The target is a cyclic nucleotide-binding domain-containing protein from Pseudomonadota. The site is a long, mostly helical surface that mixes hydrophobic and charged side chains, and the binder is a 74-residue miniprotein with two helices joined by a loop.

Target sequence: MFKRLVPALTADESNILKSYMKAGNAPIGSIIMELGDRNKDIFFMISGSYEIYQRVDILSSPNALRIASLEGANILGEMNLFLSDSRQATVVATSECKYFKISHDKLEELLEENPIIAAKLYQQAGKILTTRLKSVQDNIYDRMIHTAENTHIAIKNMNKYIGPTKKCSIALARKLFPTKAS

Starting binder: MKEKKRKILKKAKKSFAKRFKEIEAIFLKLLEFLDDGDINADDWEKVNEIIDQFNDAYKKAEIELEEAVKEIIS

Modelled complex:
């Protein structure tokens, strides 16, 4: 139910919001969102498991870094509610996933026709983003204290701060994601 | 009524996006200190100042969005 994703919505409001969306499903292994796409659809994941990958800029070649492994109900692409940037990550289904999606044009229609519902959606997206910023902040100060004493410790702490996907080291990335010998 | 609410929400969206870009810029300043590799005791006052800017920016972004949404919902 959309109420799990946007708790401030009533049942009636959730049904109205759903009428602006398209249902979809993603088979295991399929790409739900692709890095660099200019598609700005917001995905309301209902069920299934999926992984989020980000490109790590390495001097010689791009590599995929897994930054999250998630399941169940989540809102994906919520940054595009506020910003018009291209996709910053690739999302891959690791099971069959079911979702609803809303296009940018339909978001504009929602805002025009149902501004209270739109406000509740933007409120939730803002909470998701600021919660992630607060989580980032909780780790930054500890990592900066250790950075002044040892650069090696700083790199290690940045990997912990980024989470289980972790890798900011070029040498480590080459060891884990070897490029061609050419 | 709807027109007033739409205007408030559109303004709040733009304000939040602007502040999020400011927060991103502050985060990049922190990464520059890490990339510089020579953070010493004298630099810690600068680091704390940047962390304070980070805290202030995200709190302000959250408060402004919540206030706008509260007005729309009321």
């Amino acid at each position: 139910m959309f109420k799990r994703l946007v708790p401030a919505l009533t049942a009636d409001e959730s049904n109205i919001l759903k009428s602006y969306m398209k249902a979809g499903n993603a088979p295991i292994g399929s790409i739900i969102m692709e890095l660099g796409d200019r598609n700005k659809d917001i995905f309301f994941m209902i069920s299934g498991s999926y992984e989020i990958y980000q490109r790590v800029d390495i001097l010689s070649s791009p590599n995929a870094l897994r930054i999250a492994s998630l399941e169940g109900a989540n809102i994906l692409g919520e940054m595009n509610l506020f910003l018009s940037d291209s996709r910053q990550a690739t999302v891959v289904a690791t099971s069959e996933c079911k979702y609803f999606k809303i296009s940018h044009d339909k978001l504009e229609e929602l805002l025009e026709e149902n501004p209270i519902i739109a406000a509740k959606l933007y409120q939730q997206a803002g909470k998701i983003l600021t919660t992630r910023l607060k989580s980032v902040q909780d780790n930054i100060y500890d990592r900066m204290i250790h950075t002044a004493e040892n650069t090696h410790i700083a790199i290690k702490n940045m990997n912990k701060y980024i989470g289980p996907t972790k890798k900011c080291s070029i040498a480590l990335a080459r060891k884990l994601f070897p490029t061609k010998a050419s | 009524m709807k027109e007033k609410k739409r205007k408030i929400l559109k303004k709040a969206k733009k304000s939040f996006a602007k502040r999020f870009k400011e927060i991103e810029a502050i985060f990049l300043k922190l990464l520059e200190f890490l990339d510089d590799g020579d953070i010493n005791a004298d630099d810690w006052e600068k680091v704390n100042e940047i962390i304070d800017q980070f805290n202030d920016a995200y709190k302000k972004a959250e408060i402004e969005l919540e206030e706008a949404v509260k007005e729309i919902i009321s």

Every structure and outcome here is computed, and none has been confirmed by experiment. Each round edits two binder residues in the best design so far, the incumbent, so neither edit can take sole credit or blame.

## Round 1: Phe16 and Val47

Binder Phe16 rests on target Phe82, Gly126, Leu129 and Thr130, and Val47 on target Met144. Suppose we edit Phe16 to Val and Val47 to Leu: would the binder be poorer?

Result: Yes, it is predicted to be poorer. No reliable pose emerges, perhaps because valine cannot fill the ring's space.

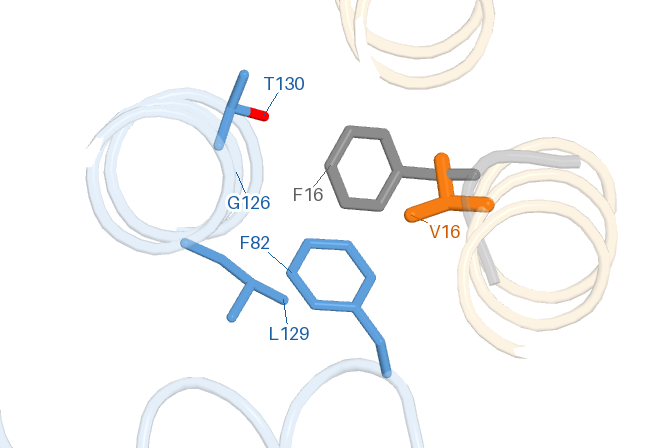
Phe16 to Val, with the old side chain gray, the new one orange, and target Phe82, Gly126, Leu129 and Thr130 blue. The close-ups each come from a single predicted structure, whose polar contacts are dashed; a bond that most other predictions lack is treated as absent in the text.

## Round 2: Asn40 and Val69

Asn40, in the binder's loop, has no steady partner, while Val69 touches target Ala119 and Gln123. Do Asn40 to Trp and Val69 to Trp make a gain-of-binding variant?

Result: No, predicted binding falls sharply. The binder cannot be placed with confidence; tryptophan may be too bulky at position 69.

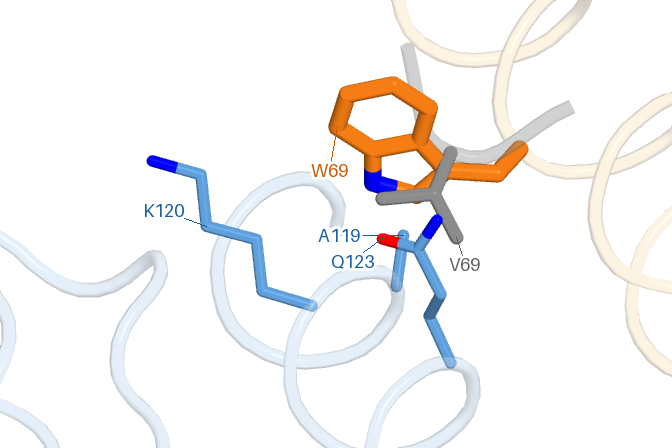
Val69 to Trp beside target Ala119, Lys120 and Gln123.

## Round 3: Lys5 and Leu31

On the binder's first helix, Lys5 leans on target Pro115 and Leu31 has no consistent contact. Lys5 to Leu with Leu31 to Ile: good idea or bad?

Result: Bad idea; computed binding drops steeply. There is no dependable pose to explain why.

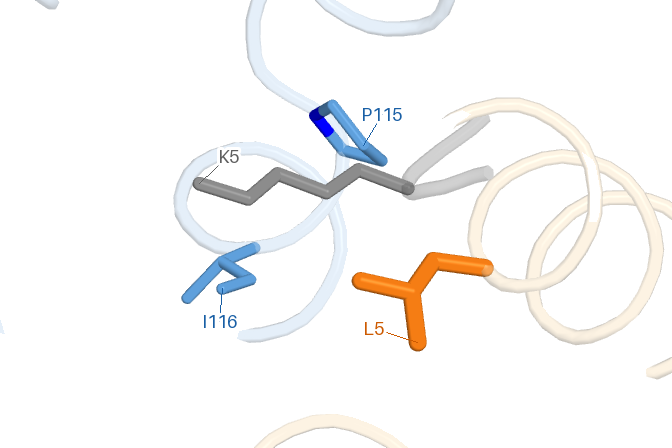
Lys5 to Leu near target Pro115 and Ile116.

## Round 4: Phe54 and Glu62

On the second helix, Phe54 meets target Leu133 and Gln137, and Glu62 grazes target Thr130. With Phe54 to Tyr and Glu62 to Ala, would we have a poorer binder?

Result: No, a better one by prediction, and both edits are kept. Tyr54 hydrogen-bonds to the backbone of target Leu133, and Ala62 settles against target Thr130. The added hydroxyl, a closer fit from the small alanine, or both may help.

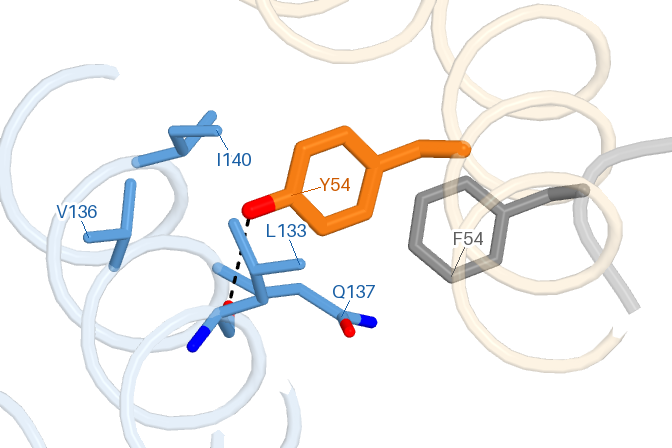
Phe54 to Tyr among target Leu133, Val136, Gln137 and Ile140.

## Round 5: Trp44 and Tyr58

In the new incumbent, Trp44 contacts target Met144, Ala154 and Asn157, and Tyr58 contacts target Leu133. Should Trp44 to Val with Tyr58 to Leu count as a gain?

Result: Yes, modelled binding improves, and this becomes the incumbent. Val44 keeps target Met144 and Leu58 keeps target Leu133, suggesting that smaller hydrophobic groups suffice. Elsewhere, binder Glu24 gains a salt bridge to target Arg132, while Lys10 loses one to target Glu112.

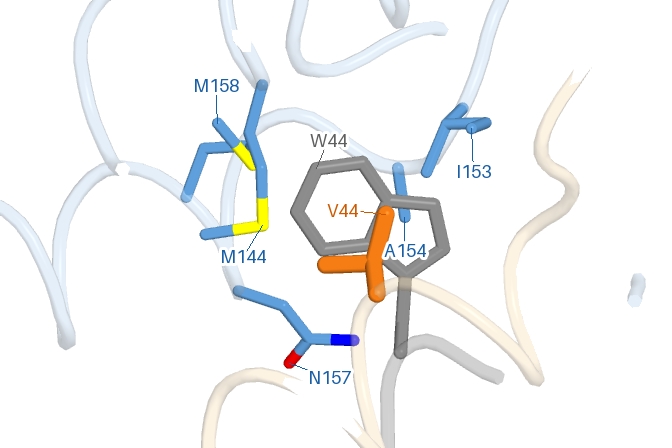
Trp44 to Val with target Met144, Ala154 and Asn157.

## Round 6: Glu24 and Ile39

Besides its salt bridge, Glu24 touches target Leu133; loop residue Ile39 sits on target Thr147 and Ile153. Is Glu24 to Asn plus Ile39 to Val a good idea?

Result: Bad idea; predicted affinity drops. The binder shifts, Asn24 has no lasting contact, and Val39 only skims the target. Losing the charge and shortening the loop side chain could both matter.

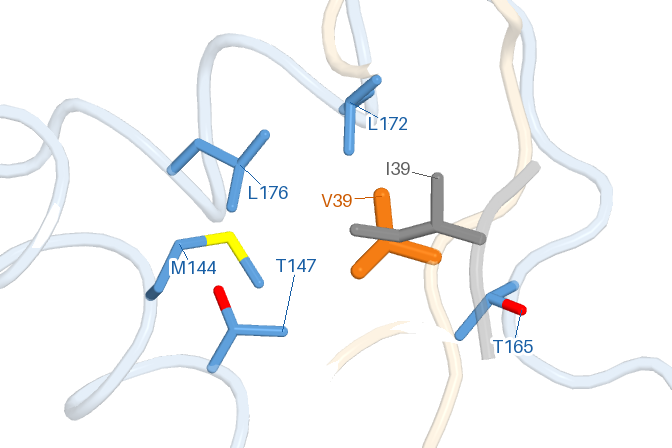
Ile39 to Val near target Thr147, Leu172 and Leu176, with the old binder overlaid on the new pose.

## Round 7: Asn40 and Ile72

Asn40 now brushes target Ile153, and Ile72, near the binder's end, lies against target Ile116 and Ala119. Suppose we edit Asn40 to Leu and Ile72 to Ser: would binding suffer?

Result: Yes, it is predicted to suffer badly, and the pose becomes uncertain. Small, polar serine probably covers that hydrophobic patch poorly.

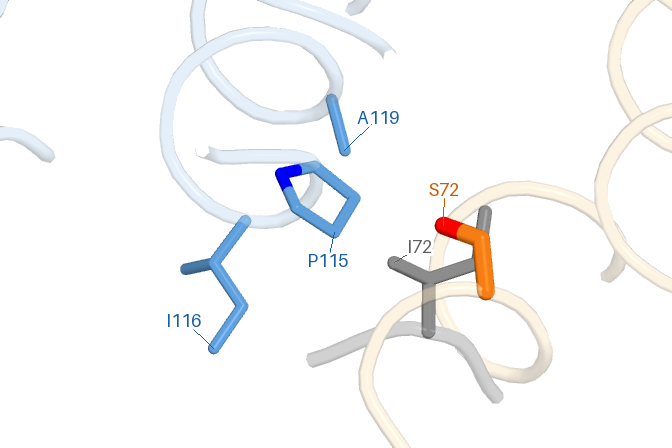
Ile72 to Ser beside target Pro115, Ile116 and Ala119.

## Round 8: Leu30 and Glu45

Leu30 presses on target Ile140, while Glu45 just reaches target Asn157. Is Leu30 to Phe with Glu45 to Phe a gain-of-binding variant?

Result: No, the computed loss is large. Phe30 still meets target Ile140, but Phe45 finds no steady partner, and the binder moves, losing its Lys2 contacts. The rings seem to add bulk without improving fit.

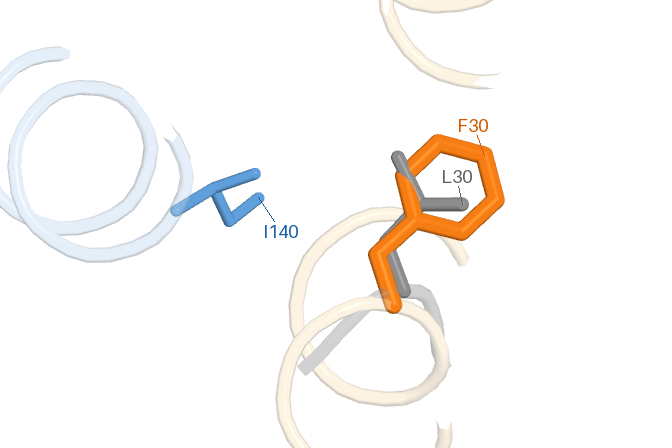
Leu30 to Phe at target Ile140, with the old binder overlaid on the new pose.

## Round 9: Ile39 and Asn48

Ile39 rests on target Thr147 and Ile153; Asn48 lightly touches target Tyr141, Met144 and Asn157. Ile39 to Leu and Asn48 to Phe: good move or bad?

Result: Bad move; expected binding weakens. Phe48 packs against target Tyr141 and Met144, but Leu39 loses target Ile153 and binder Lys2 loses a hydrogen bond. Those losses may outweigh the new packing.

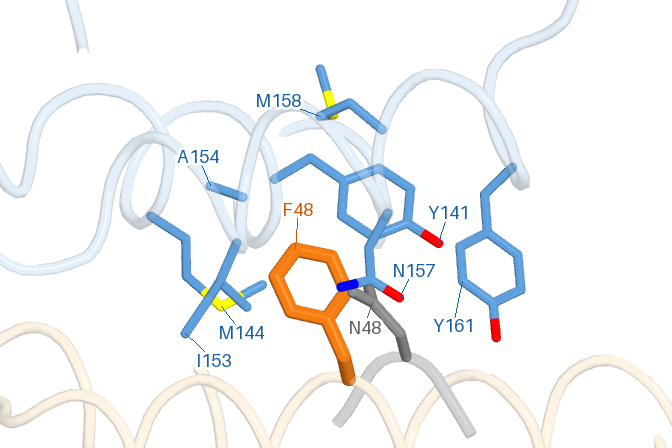
Asn48 to Phe among target Tyr141, Met144, Asn157 and Tyr161.

## Round 10: Leu9 and Val69

Leu9 nestles among target Leu111, Ala118, Ala119 and Tyr122, and Val69 meets target Ala119 and Gln123. Would Leu9 to Met and Val69 to Ser make a poorer binder?

Result: Yes, a far poorer one by prediction. Met9 loses target Ala118 and Ser69 loses target Ala119, which probably loosens the hydrophobic packing at this end.

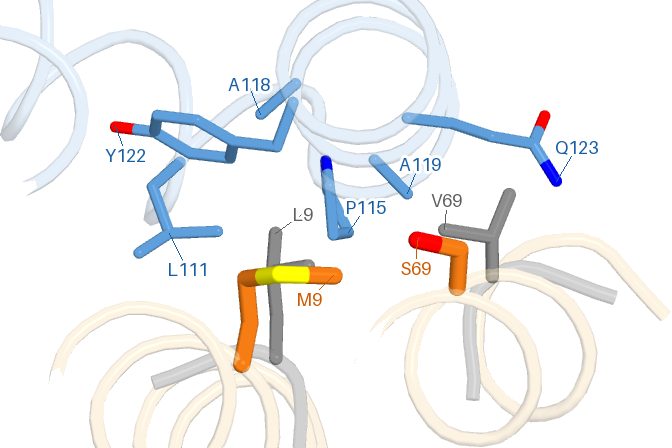
Leu9 to Met and Val69 to Ser around target Leu111, Ala118, Ala119, Tyr122 and Gln123.

## Round 11: Arg6 and Lys10

Arg6 lies against target Leu111 and Glu112, and Lys10 against target Leu111 alone. Should Arg6 to Gln with Lys10 to Arg be considered a gain?

Result: Yes, predicted binding rises, and both edits join the incumbent. Gln6 adds contact with target Pro115 and a hydrogen bond to the backbone of target Glu112. Arg10 forms salt bridges with target Glu108 and Glu112, plausibly because its broad charged tip can span both.

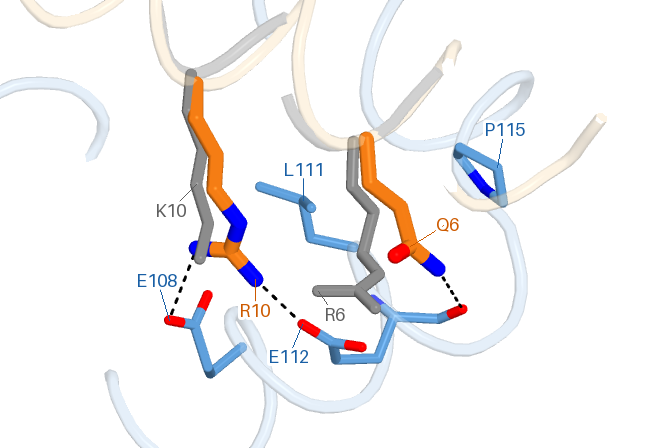
Arg6 to Gln and Lys10 to Arg facing target Glu108, Leu111, Glu112 and Pro115.

## Round 12: Asp38 and Glu66

Loop residue Asp38 has no regular partner, while Glu66 hydrogen-bonds to target Gln123. How about Asp38 to Tyr and Glu66 to Val: good idea or bad?

Result: Bad idea; modelled affinity plunges. In a shifted pose, Tyr38 reaches target Thr147, but Val66 hardly meets target Gln123. Its side chain cannot hydrogen-bond, which is a likely cost.

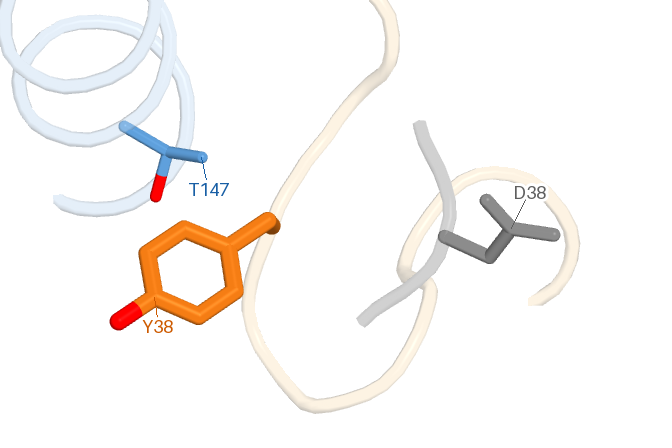
Asp38 to Tyr by target Thr147, with the old binder overlaid on the new pose.

## Round 13: Leu30 and Leu65

Leu30 contacts target Ile140, and Leu65 contacts target Phe82. Suppose Leu30 to Met and Leu65 to Val were present: would binding weaken?

Result: Yes, it is expected to weaken greatly. The pose moves and Met30 adds target Gln137 and Met144, but Val65 only grazes target Phe82, which binder Lys13 and Ala17 also release. Uncovering that ring may be the problem.

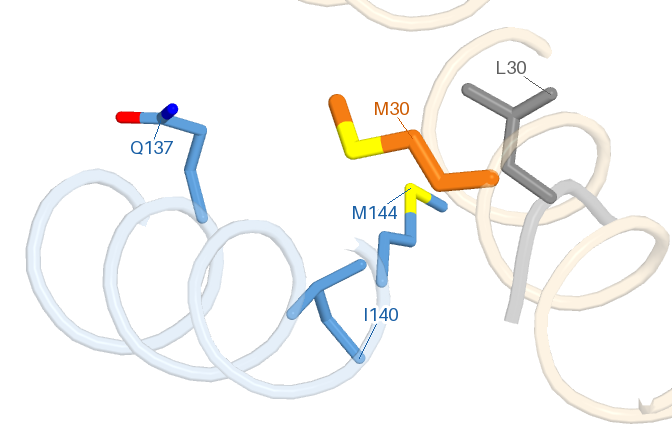
Leu30 to Met with target Gln137, Ile140 and Met144.

## Round 14: Asn55 and Val69

Asn55 hydrogen-bonds to target Gln137, and Val69 sits on target Ala119 and Gln123. Do Asn55 to Asp and Val69 to Phe gain binding?

Result: No, the predicted loss is large. Both positions keep their partners, and Asp55 adds a salt bridge to target Lys134. However, the binder shifts and sheds contacts around target Phe82, possibly to accommodate the larger Phe69.

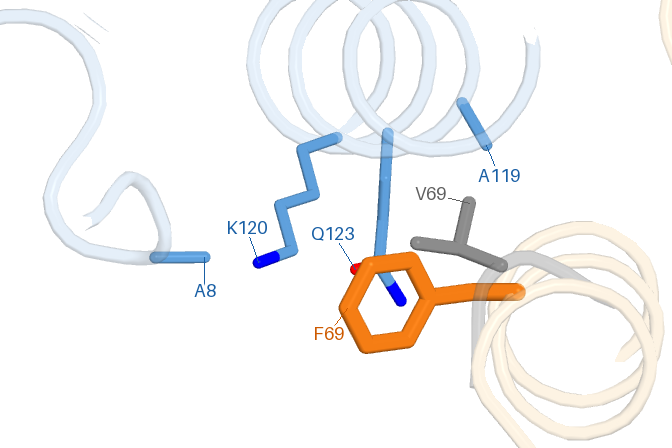
Val69 to Phe near target Ala119, Lys120 and Gln123.

## Round 15: Leu9 and Ile39

Leu9 touches target Leu111, Ala118, Ala119 and Tyr122, and Ile39 touches target Thr147. Leu9 to Val with Ile39 to Leu: good or bad for binding?

Result: Bad; computed binding falls a long way. Leu39 adds target Met144, but Val9 loses target Ala118, as methionine did. Leucine's particular shape may suit this pocket.

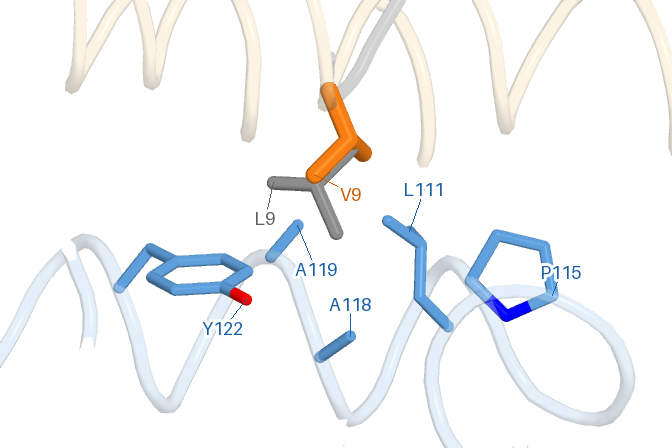
Leu9 to Val among target Leu111, Ala118, Ala119 and Tyr122.

## Round 16: Phe20 and Val69

Phe20 covers target Met79, Leu129 and Leu133, while Val69 meets target Ala119 and Gln123. Given Phe20 to Leu and Val69 to Phe, would the binder be poorer?

Result: Yes, poorer in the prediction. The pose changes, Phe69 adds target Tyr122, and Leu20 trades target Met79 and Leu133 for Phe82 and Leu83. Leucine may be too small to span the original patch.

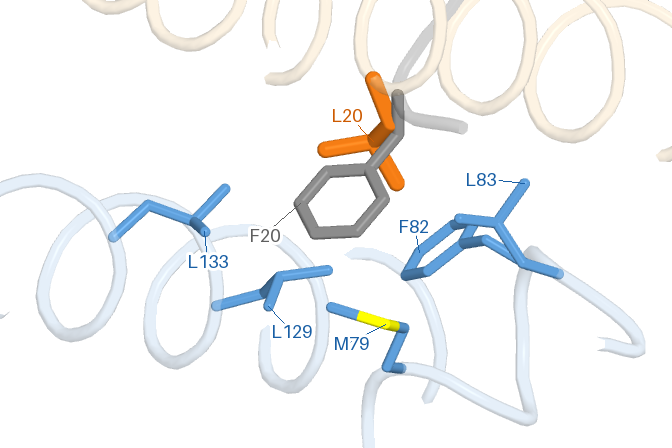
Phe20 to Leu amid target Met79, Phe82, Leu83, Leu129 and Leu133.

## Round 17: Leu31 and Val69

Leu31 now lies against target Asn139, Ile140 and Arg143, and Val69 against target Ala119 and Gln123. Is Leu31 to Asn with Val69 to Phe a gain-of-binding variant?

Result: No, predicted binding drops severely, leaving no trustworthy pose. Lost hydrophobic packing at position 31 may compound crowding at 69.

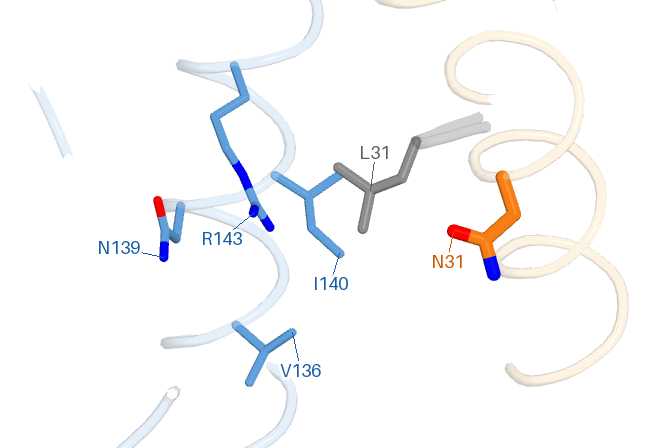
Leu31 to Asn beside target Val136, Asn139, Ile140 and Arg143.

## What this target wants

The best design comes from round 11 and carries Arg6 to Gln, Lys10 to Arg, Trp44 to Val, Phe54 to Tyr, Tyr58 to Leu and Glu62 to Ala. Its interface is modelled with confidence, and it is predicted to bind far better than the start.

Final binder: MKEKKQKILRKAKKSFAKRFKEIEAIFLKLLEFLDDGDINADDVEKVNEIIDQYNDALKKAAIELEEAVKEIIS

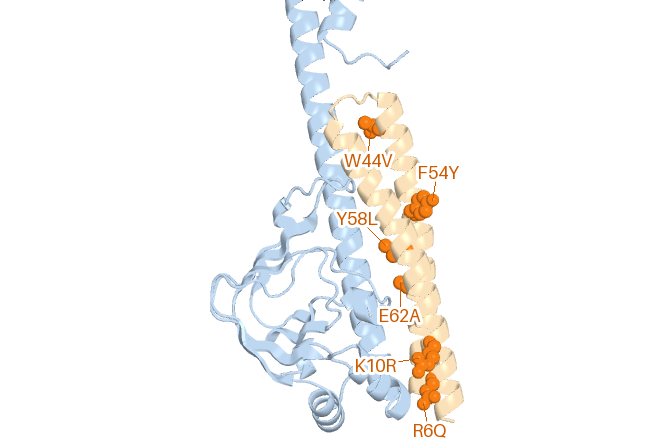
The final complex, with the target pale blue, the binder pale orange and the side chains changed from the start as orange spheres.

The predictions favor a long hydrophobic stripe on the binder's first helix: Leu9 beside target Ala118, aromatic rings at 16 and 20 around target Leu129, and Phe27, Leu30, Leu31 and Leu34 around target Ile140. On the second helix they favor modest aliphatic groups, with Val44 on target Met144, Leu58 on target Leu133, Leu65 on target Phe82, and Val69 and Ile72 over target Ala119. Tyr54 and Ala62 helped as a pair, though neither keeps a steady contact in the final model.

The favored polar residues have matching partners: Gln6 and Arg10 at the target's acidic Glu108 and Glu112 patch, Asn55 at target Gln137, and Glu66 at target Gln123.

With the caution that edits always came in pairs, the predictions argue against bulky or polar replacements for binder Val69, smaller side chains at 16 and 20, and even similar-looking swaps at 9, 30, 31 and 39. Above all, they favor preserving the fit along the whole interface over gaining a contact in one spot.